Binder design against a rubrerythrin diiron-binding domain

The target is a rubrerythrin diiron-binding domain-containing protein from a Desulfurococcaceae archaeon.

Target sequence: MDDVSILEEILVCSERFERLVSGFYNALSKMVGDQLLRVIFKWISAESLNHAELMKGLLSFLKLPYAEVDCSFVIGEPWVTINLLMKTLEAGSINTETLKKILSDLRRLESLASEETYGKLLYPAVSGLLREVGGGLRTQKELEAISAVLREVSLEEEYHEKLVNLINELI

Starting minibinder sequence: QPPYLGFPSEAIYQELTKSDNPELRELAKQALDVQDKIDNSDDDEEIEDLEQEDWKLFLEVYRILKKEYEAAQ

Here is the predicted structure of the unmutated complex.
Amino acid sequence: MDDVSILEEILVCSERFERLVSGFYNALSKMVGDQLLRVIFKWISAESLNHAELMKGLLSFLKLPYAEVDCSFVIGEPWVTINLLMKTLEAGSINTETLKKILSDLRRLESLASEETYGKLLYPAVSGLLREVGGGLRTQKELEAISAVLREVSLEEEYHEKLVNLINELI
Amino acid sequence: QPPYLGFPSEAIYQELTKSDNPELRELAKQALDVQDKIDNSDDDEEIEDLEQEDWKLFLEVYRILKKEYEAAQ
């Protein structure tokens, strides 16, 4: 499996993961009574959707195919977590105990998708591949801009982890 | 119990140091060492070189884990 195919799988699954996370936070926001929590969850949902659209746009920009990929392999534990969380919402109403469990799982999910994941791997991987593969079709400045945006995504995920942790402490 | 990759991180490599696959154990040790060097460096050129090495180690780990994952399906 070549390096470009690995990048494609990472981008496809990052897009799908962020879209699932966005959908989960949106659904959760509709199930909580506290208005501050509703606002925070909808905000994180909107930012996760922006990240999904960025990954999709990057695939198109780099002319990478949107292939069929097993995202449970590529994303791993966060993929399992988000799917279990979605099932928790299907199971019924949310009491305080269930909400605390959800927040604990969300904190773990955000930690796994935070600076360590996007900043330490995805950002260097995409930046490295763009320098080696993308230079013929795009300017160096455009490639550097893409790398900078991915760094910003990584920082936003770290902030989401902090927000979820703060909420869990308040309730 | 199929093996899976998460986004490569210190936690994933720490788990891989306990793998039954000796090639994964060795690659994980190298990756953790590279990540430690990145964390302790203040030289941008050194960090960039180390990040490229980190990416190469990730690609090797990814290929092995994907093969093991597909075999377990």
């Amino acid at each position: 499996m070549d390096d470009v195919s690995i990048l494609e799988e990472i981008l496809v699954c990052s897009e799908r993961f962020e879209r699932l996370v966005s959908g989960f936070y949106n659904a959760l926001s509709k199930m909580v009574g506290d208005q501050l929590l509703r606002v925070i969850f909808k905000w994180i949902s909107a930012e996760s959707l922006n990240h999904a659209e960025l990954m999709k746009g990057l695939l198109s920009f780099l002319k990478l195919p949107y292939a069929e990929v097993d995202c449970s392999f590529v994303i791993g534990e966060p993929w399992v977590t988000i799917n279990l969380l979605m099932k928790t919402l299907e199971a019924g109403s949310i009491n305080t105990e269930t909400l605390k469990k959800i927040l604990s799982d969300l904190r773990r999910l955000e930690s796994l998708a935070s600076e360590e994941t996007y900043g330490k791997l995805l950002y260097p991987a995409v930046s490295g591949l763009l320098r080696e593969v993308g230079g013929g079709l795009r300017t160096q400045k455009e490639l550097e801009a893409i790398s900078a945006v991915l760094r910003e995504v990584s920082l936003e995920e770290e902030y989401h982890e902090k927000l979820v942790n703060l909420i869990n402490e308040l309730i | 119990q199929p093996p899976y990759l998460g986004f490569p991180s210190e936690a994933i490599y720490q788990e891989l140091t306990k793998s039954d696959n000796p090639e994964l154990r060795e690659l994980a040790k190298q990756a953790l060492d590279v990540q430690d060097k990145i964390d302790n460096s203040d030289d941008d050129e050194e960090i960039e070189d180390l990040e490229q090495e980190d990416w190469k180690l990730f690609l090797e780990v990814y290929r092995i884990l994907k093969k093991e994952y597909e075999a377990a399906q």

All structures and effects on binding described here are computed predictions, not laboratory measurements.

1. The starting design is the first baseline, and the first mutation is R63->E, in the binder's third helix. R63 forms a salt bridge with target D3, hydrogen-bonds to the backbone of target M1 and leans against target I6. For this mutant, predicted binding deteriorates. E63 keeps the hydrogen bond and touches M1, but loses D3 and I6. The likely cause is that a negative charge now sits beside an aspartate, and new contacts from binder G6 and F7 do not compensate. The baseline stays.

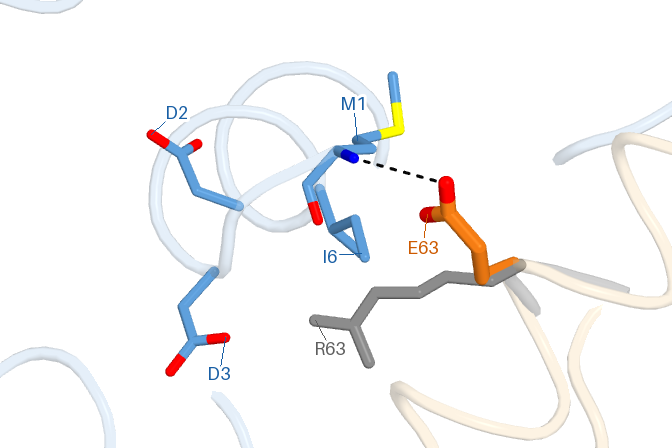
R63->E near target M1, D3 and I6, with the old side chain gray, the new one orange and target residues blue. The close-ups each come from a single predicted structure, whose polar contacts are dashed; the text goes by what most predictions agree on, which may be fewer bonds.

2. Next comes Y62->M, in the same helix. Binder Y62 rests against target M1, I6 and F73 and hydrogen-bonds to target E9. Following this mutation, predicted binding is greatly reduced, and it is discarded. The mutant has no reliably modeled placement on the target, so its contacts cannot be read. Methionine is hydrophobic but has neither a flat ring nor a hydroxyl, and the site may need either or both.

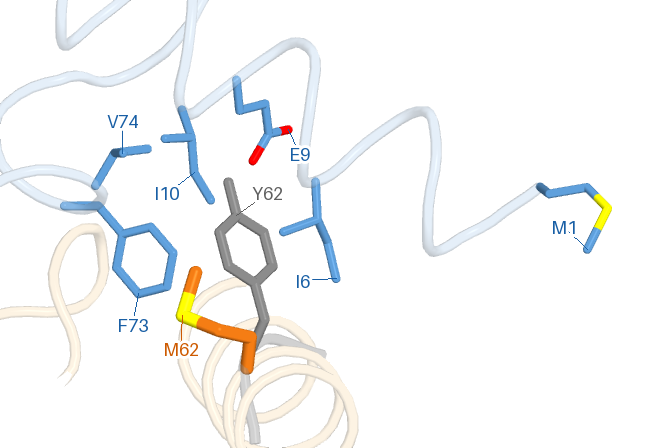
Y62->M among target M1, I6, E9 and F73.

3. R63->K replaces the binder arginine that reaches target M1, D3 and I6. In the model, it leaves binding essentially unaffected. K63 keeps the salt bridge to D3 and the contact with I6, but not the hydrogen bond to M1. Glutamate did the reverse and fared worse, which suggests that a long, positive side chain matters more than that hydrogen bond. The baseline retains R63.

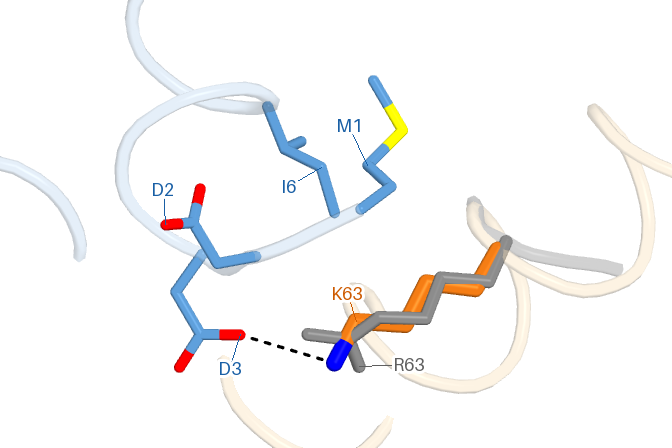
R63->K beside target M1, D3 and I6.

4. E51->N + R63->N + Y69->L changes three sites along the binder's third helix. E51 only grazes target P124, R63 pairs with target D3, and Y69 lies against target D70 and F73 while hydrogen-bonding to D70 and S72. The combination sharply weakens predicted binding and is dropped. No trustworthy arrangement of the complex emerges. Removing a salt bridge and a hydrogen-bonding ring together is a plausible cause, but the blame cannot be assigned to any one mutation.

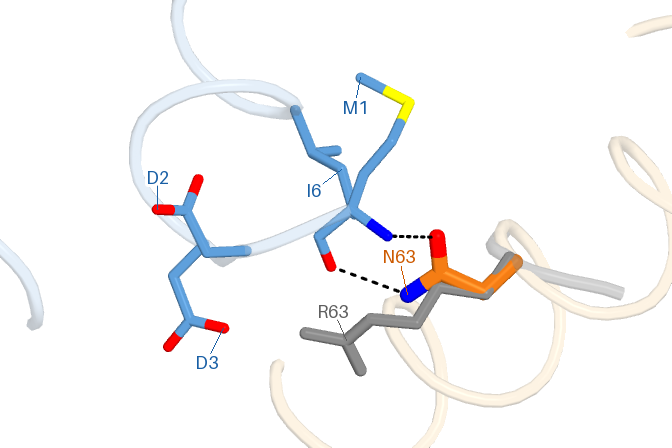
R63->N, one of this mutant's mutations, near target M1, D3 and I6.

5. In L5->D + F7->H + F58->V, two mutations fall in the binder's N-terminal loop and one in its third helix. L5 touches target F73 and shares a backbone hydrogen bond with it, F7 lies on target I75 and T117, and F58 covers target I10 and L121. For this mutant, predicted binding worsens. D5 and H7 make no lasting contact, V58 only brushes L121, and binder W55 loses target L121 and A125. Smaller or more polar side chains probably cover this largely nonpolar surface poorly, though their separate effects are unknown. None is kept.

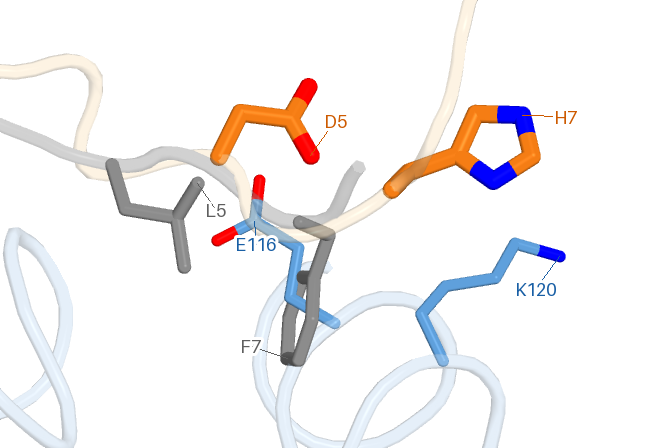
F7->H and L5->D with target E116 and K120, the old binder laid onto the new pose.

6. L5->R + L59->M + R63->E alters the binder's loop contact with target F73, the leucine lying against target D3 and I6, and the arginine paired with D3. Following these mutations, modeled binding is reduced, and the baseline is unchanged. The binder adopts a different position, in which none of the three new residues holds a consistent contact. R63->E is unfavorable by itself and may contribute, but the roles of the other two remain unresolved.

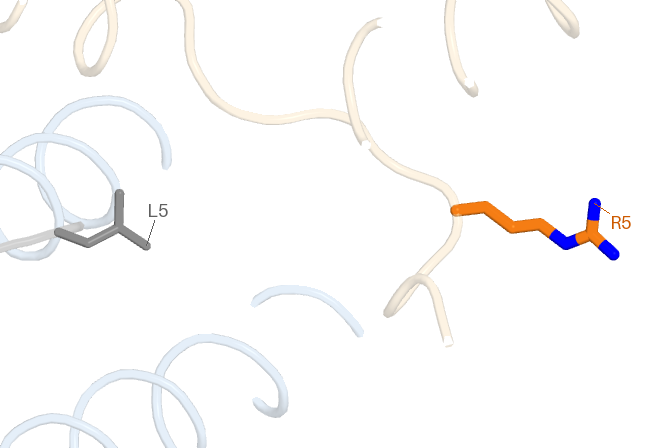
L5->R, with the old binder laid onto the new pose and no target residue near enough to draw.

7. Y62->V replaces the binder tyrosine that spans target M1, I6, E9 and F73. In the model it severely impairs binding, so Y62 stays. As with methionine, the binder cannot be placed with any certainty. Valine is short, cannot hydrogen-bond to E9 and is less suited to a helix. Taken together, the two substitutions suggest that hydrophobicity alone is insufficient here, without separating the value of the ring from that of the hydroxyl.

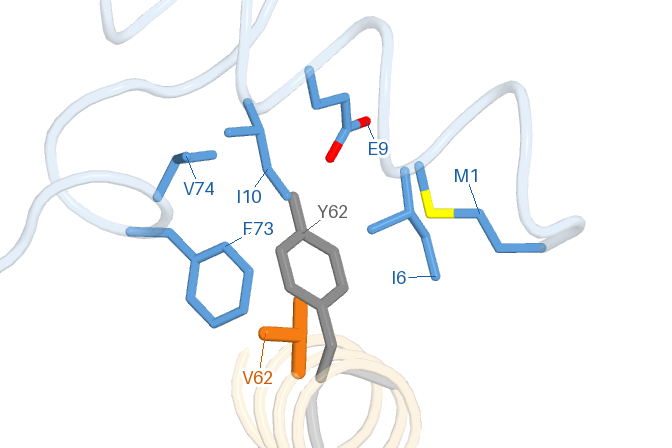
Y62->V among target M1, I6, E9 and F73, the mutant laid onto the earlier design's pose.

8. Y69->P lies near the end of the binder's third helix, where the tyrosine contacts target D70, S72 and F73. This mutation weakens predicted binding and is not adopted. P69 has no persistent contact with the target, and the distant salt bridge between binder E48 and target R131 also disappears. Losing the ring and its hydrogen bonds could account for the result. Proline also lacks the backbone NH that a helix needs, so local distortion may add to the cost.

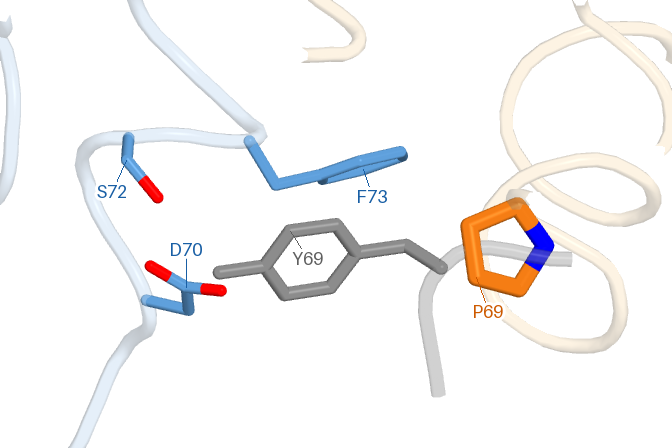
Y69->P beside target D70, S72 and F73.

9. W55->F shrinks an aromatic residue in the binder's third helix that sits against target I10, L121 and A125. For this mutant, binding is predicted to remain about the same. F55 turns to target G128, L129 and E132, while binder F7 picks up target I10 and V74. The new contacts may offset the lost ones, suggesting some freedom in how this area is covered. The baseline keeps W55.

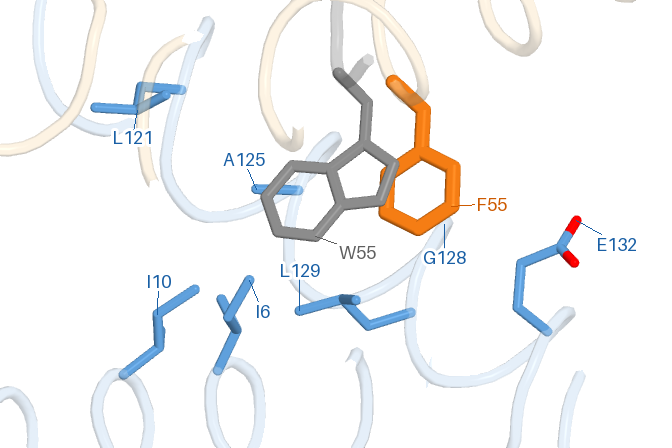
W55->F with target I10, L121, A125, G128, L129 and E132.

10. Q35->Y is in the binder's second helix, where the glutamine has no regular contact with the target. Following this mutation, predicted binding is enhanced, and the mutant becomes the baseline. Y35 makes no regular contact either, so the contacts do not explain the gain. An indirect effect on the binder's shape is possible, but is only conjecture.

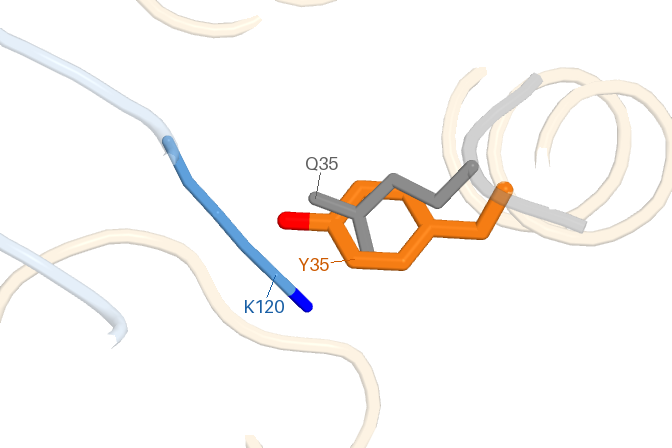
Q35->Y with target K120.

11. L65->K, made on the Y35 baseline, replaces a third-helix leucine that touches target F73. In the model it enhances binding, and it is carried forward. K65 still lies against F73, binder Y4 gains a contact with target V80, and binder F58 loses target I10. Lysine's hydrocarbon stem can presumably do the leucine's job while its charged tip faces water. That would account for its being tolerated, but the source of the improvement is unclear.

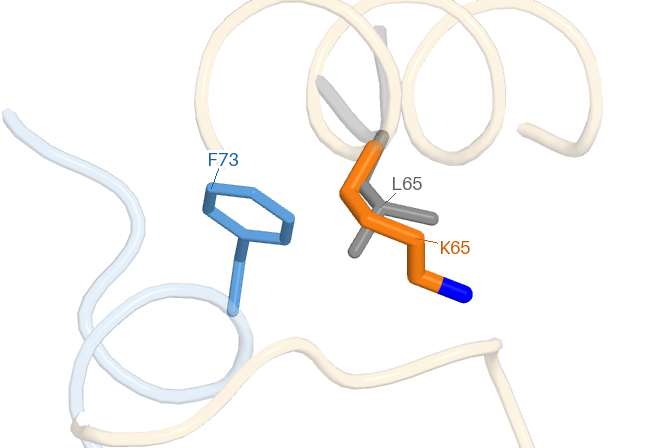
L65->K next to target F73.

12. L5->V + E10->R + L59->A is built on the baseline carrying Y35 and K65. Binder L5 holds target F73 through contact and a backbone hydrogen bond, binder E10 in the first helix has no stable target partner, and binder L59 meets target D3 and I6. The combination strengthens predicted binding, and all three mutations enter the baseline.

V5 preserves both interactions with F73, R10 remains without a partner, and A59 only skims D3 and I6. Binder W55 now reaches target I6, binder K56 forms a salt bridge with target D3, and binder Y62 adds target V74. Meanwhile, binder Y4 loses target S72 and V80, and binder E48 loses a hydrogen bond to target Y123. The small alanine may let its neighbors settle closer, and valine may suit the extended loop, but no mutant isolates these effects.

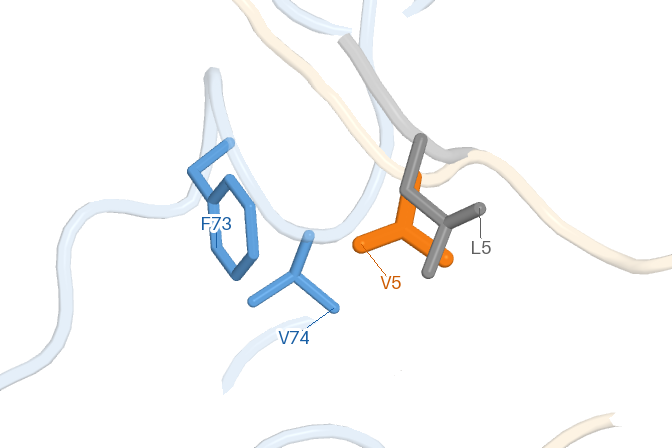
L5->V, one of this mutant's mutations, against target F73 and V74.

13. K56->Q removes the charge from the third-helix lysine that now pairs with target D3. For this mutant, predicted binding is little changed. Q56 hydrogen-bonds to D3 in place of the salt bridge, so a positive charge seems unnecessary at this position. The baseline keeps K56.

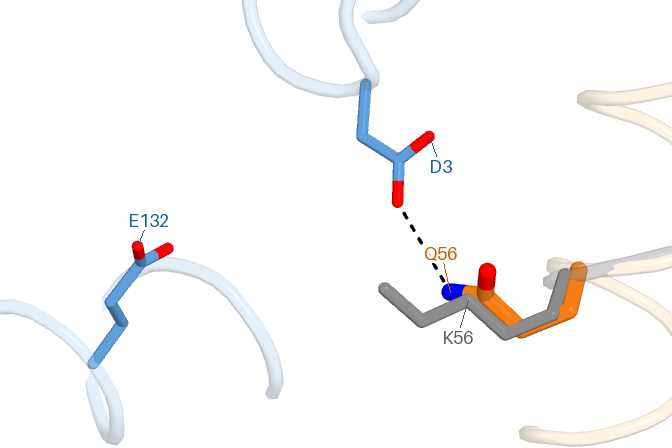
K56->Q near target D3 and E132.

14. K56->I puts a nonpolar side chain in place of the same binder lysine, the partner of target D3. Following this mutation, modeled binding is virtually unaltered, and the baseline stands. I56 has no sustained contact with the target, so even the hydrogen bond made by glutamine appears dispensable. Binder R63 may already satisfy D3, leaving little for a second partner to add. A salt bridge visible in a structure need not contribute much.

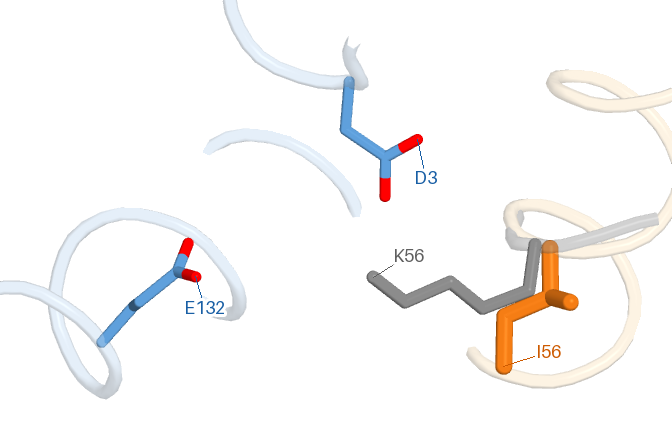
K56->I near target D3 and E132.

15. P8->V + E51->L + F58->L changes the binder's loop and third helix. In the baseline, P8 and F58 both touch target L121, and E51 touches target P124. In the model, the combination impairs binding and is set aside. V8 loses L121, whereas L58 retains it. L51 spreads over target K120, Y123 and P124, binder Y35 reaches K120, and binder E48 touches and hydrogen-bonds to Y123. More contacts evidently do not guarantee a better design. Losing the proline's rigidity or the phenylalanine's bulk may outweigh them, though the three mutations cannot be judged separately.

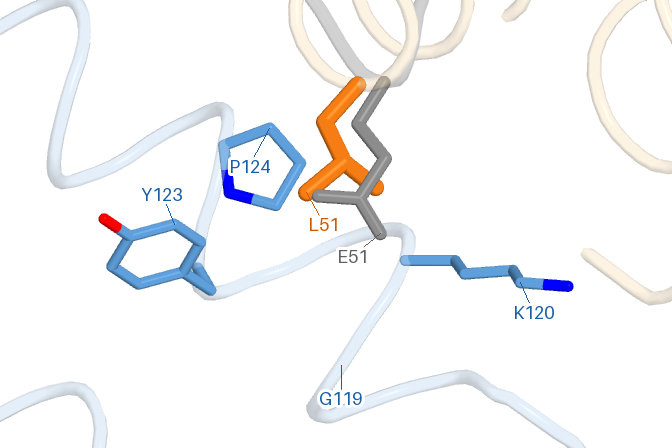
E51->L, one of this mutant's mutations, beside target K120, Y123 and P124.

The best design is mutant 12, which carries L5->V + E10->R + Q35->Y + L59->A + L65->K. Its interface is modeled with confidence, and it is predicted to bind far better than the starting design.

Final sequence: QPPYVGFPSRAIYQELTKSDNPELRELAKQALDVYDKIDNSDDDEEIEDLEQEDWKLFAEVYRIKKKEYEAAQ

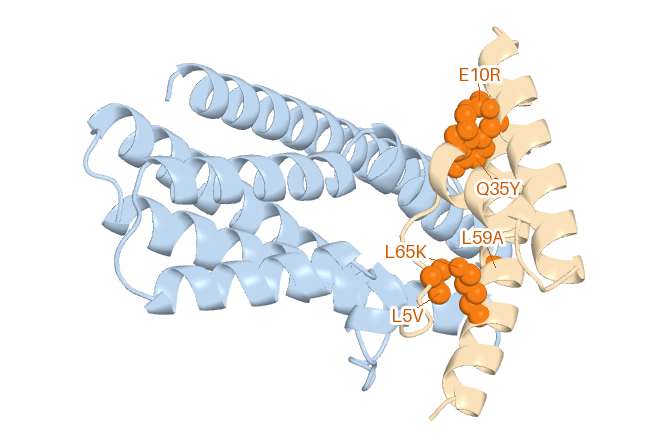
The final complex, with the target pale blue, the binder pale orange and the side chains that differ from the start as orange spheres.

For this target, the predictions favor a helix and a loop that together cover the hydrophobic surface around target I6, F73 and L121, with polar partners at its edges. The clearest preference is for tyrosine at binder position 62, covering target I6 and F73 and hydrogen-bonding to target E9. Position 63 favors arginine or lysine opposite target D3, and Y69 is worth keeping against target D70 and F73. Position 55 accepts tryptophan or phenylalanine. Binder F7, P8 and F58 are best retained, although the evidence comes only from combined mutations.

In the final model, the loop makes backbone hydrogen bonds from binder V5 and G6 to target F73 and V74. Binder E48 and K66 pair with target R131 and E9, but neither is tested by mutation. Position 56 is permissive. The predictions also favor Y35 and K65, for uncertain reasons, and V5, R10 and A59 as a group. They argue against methionine or valine at 62, glutamate at 63, proline at 69, and making several of the binder's hydrophobic contact residues smaller or more polar at once.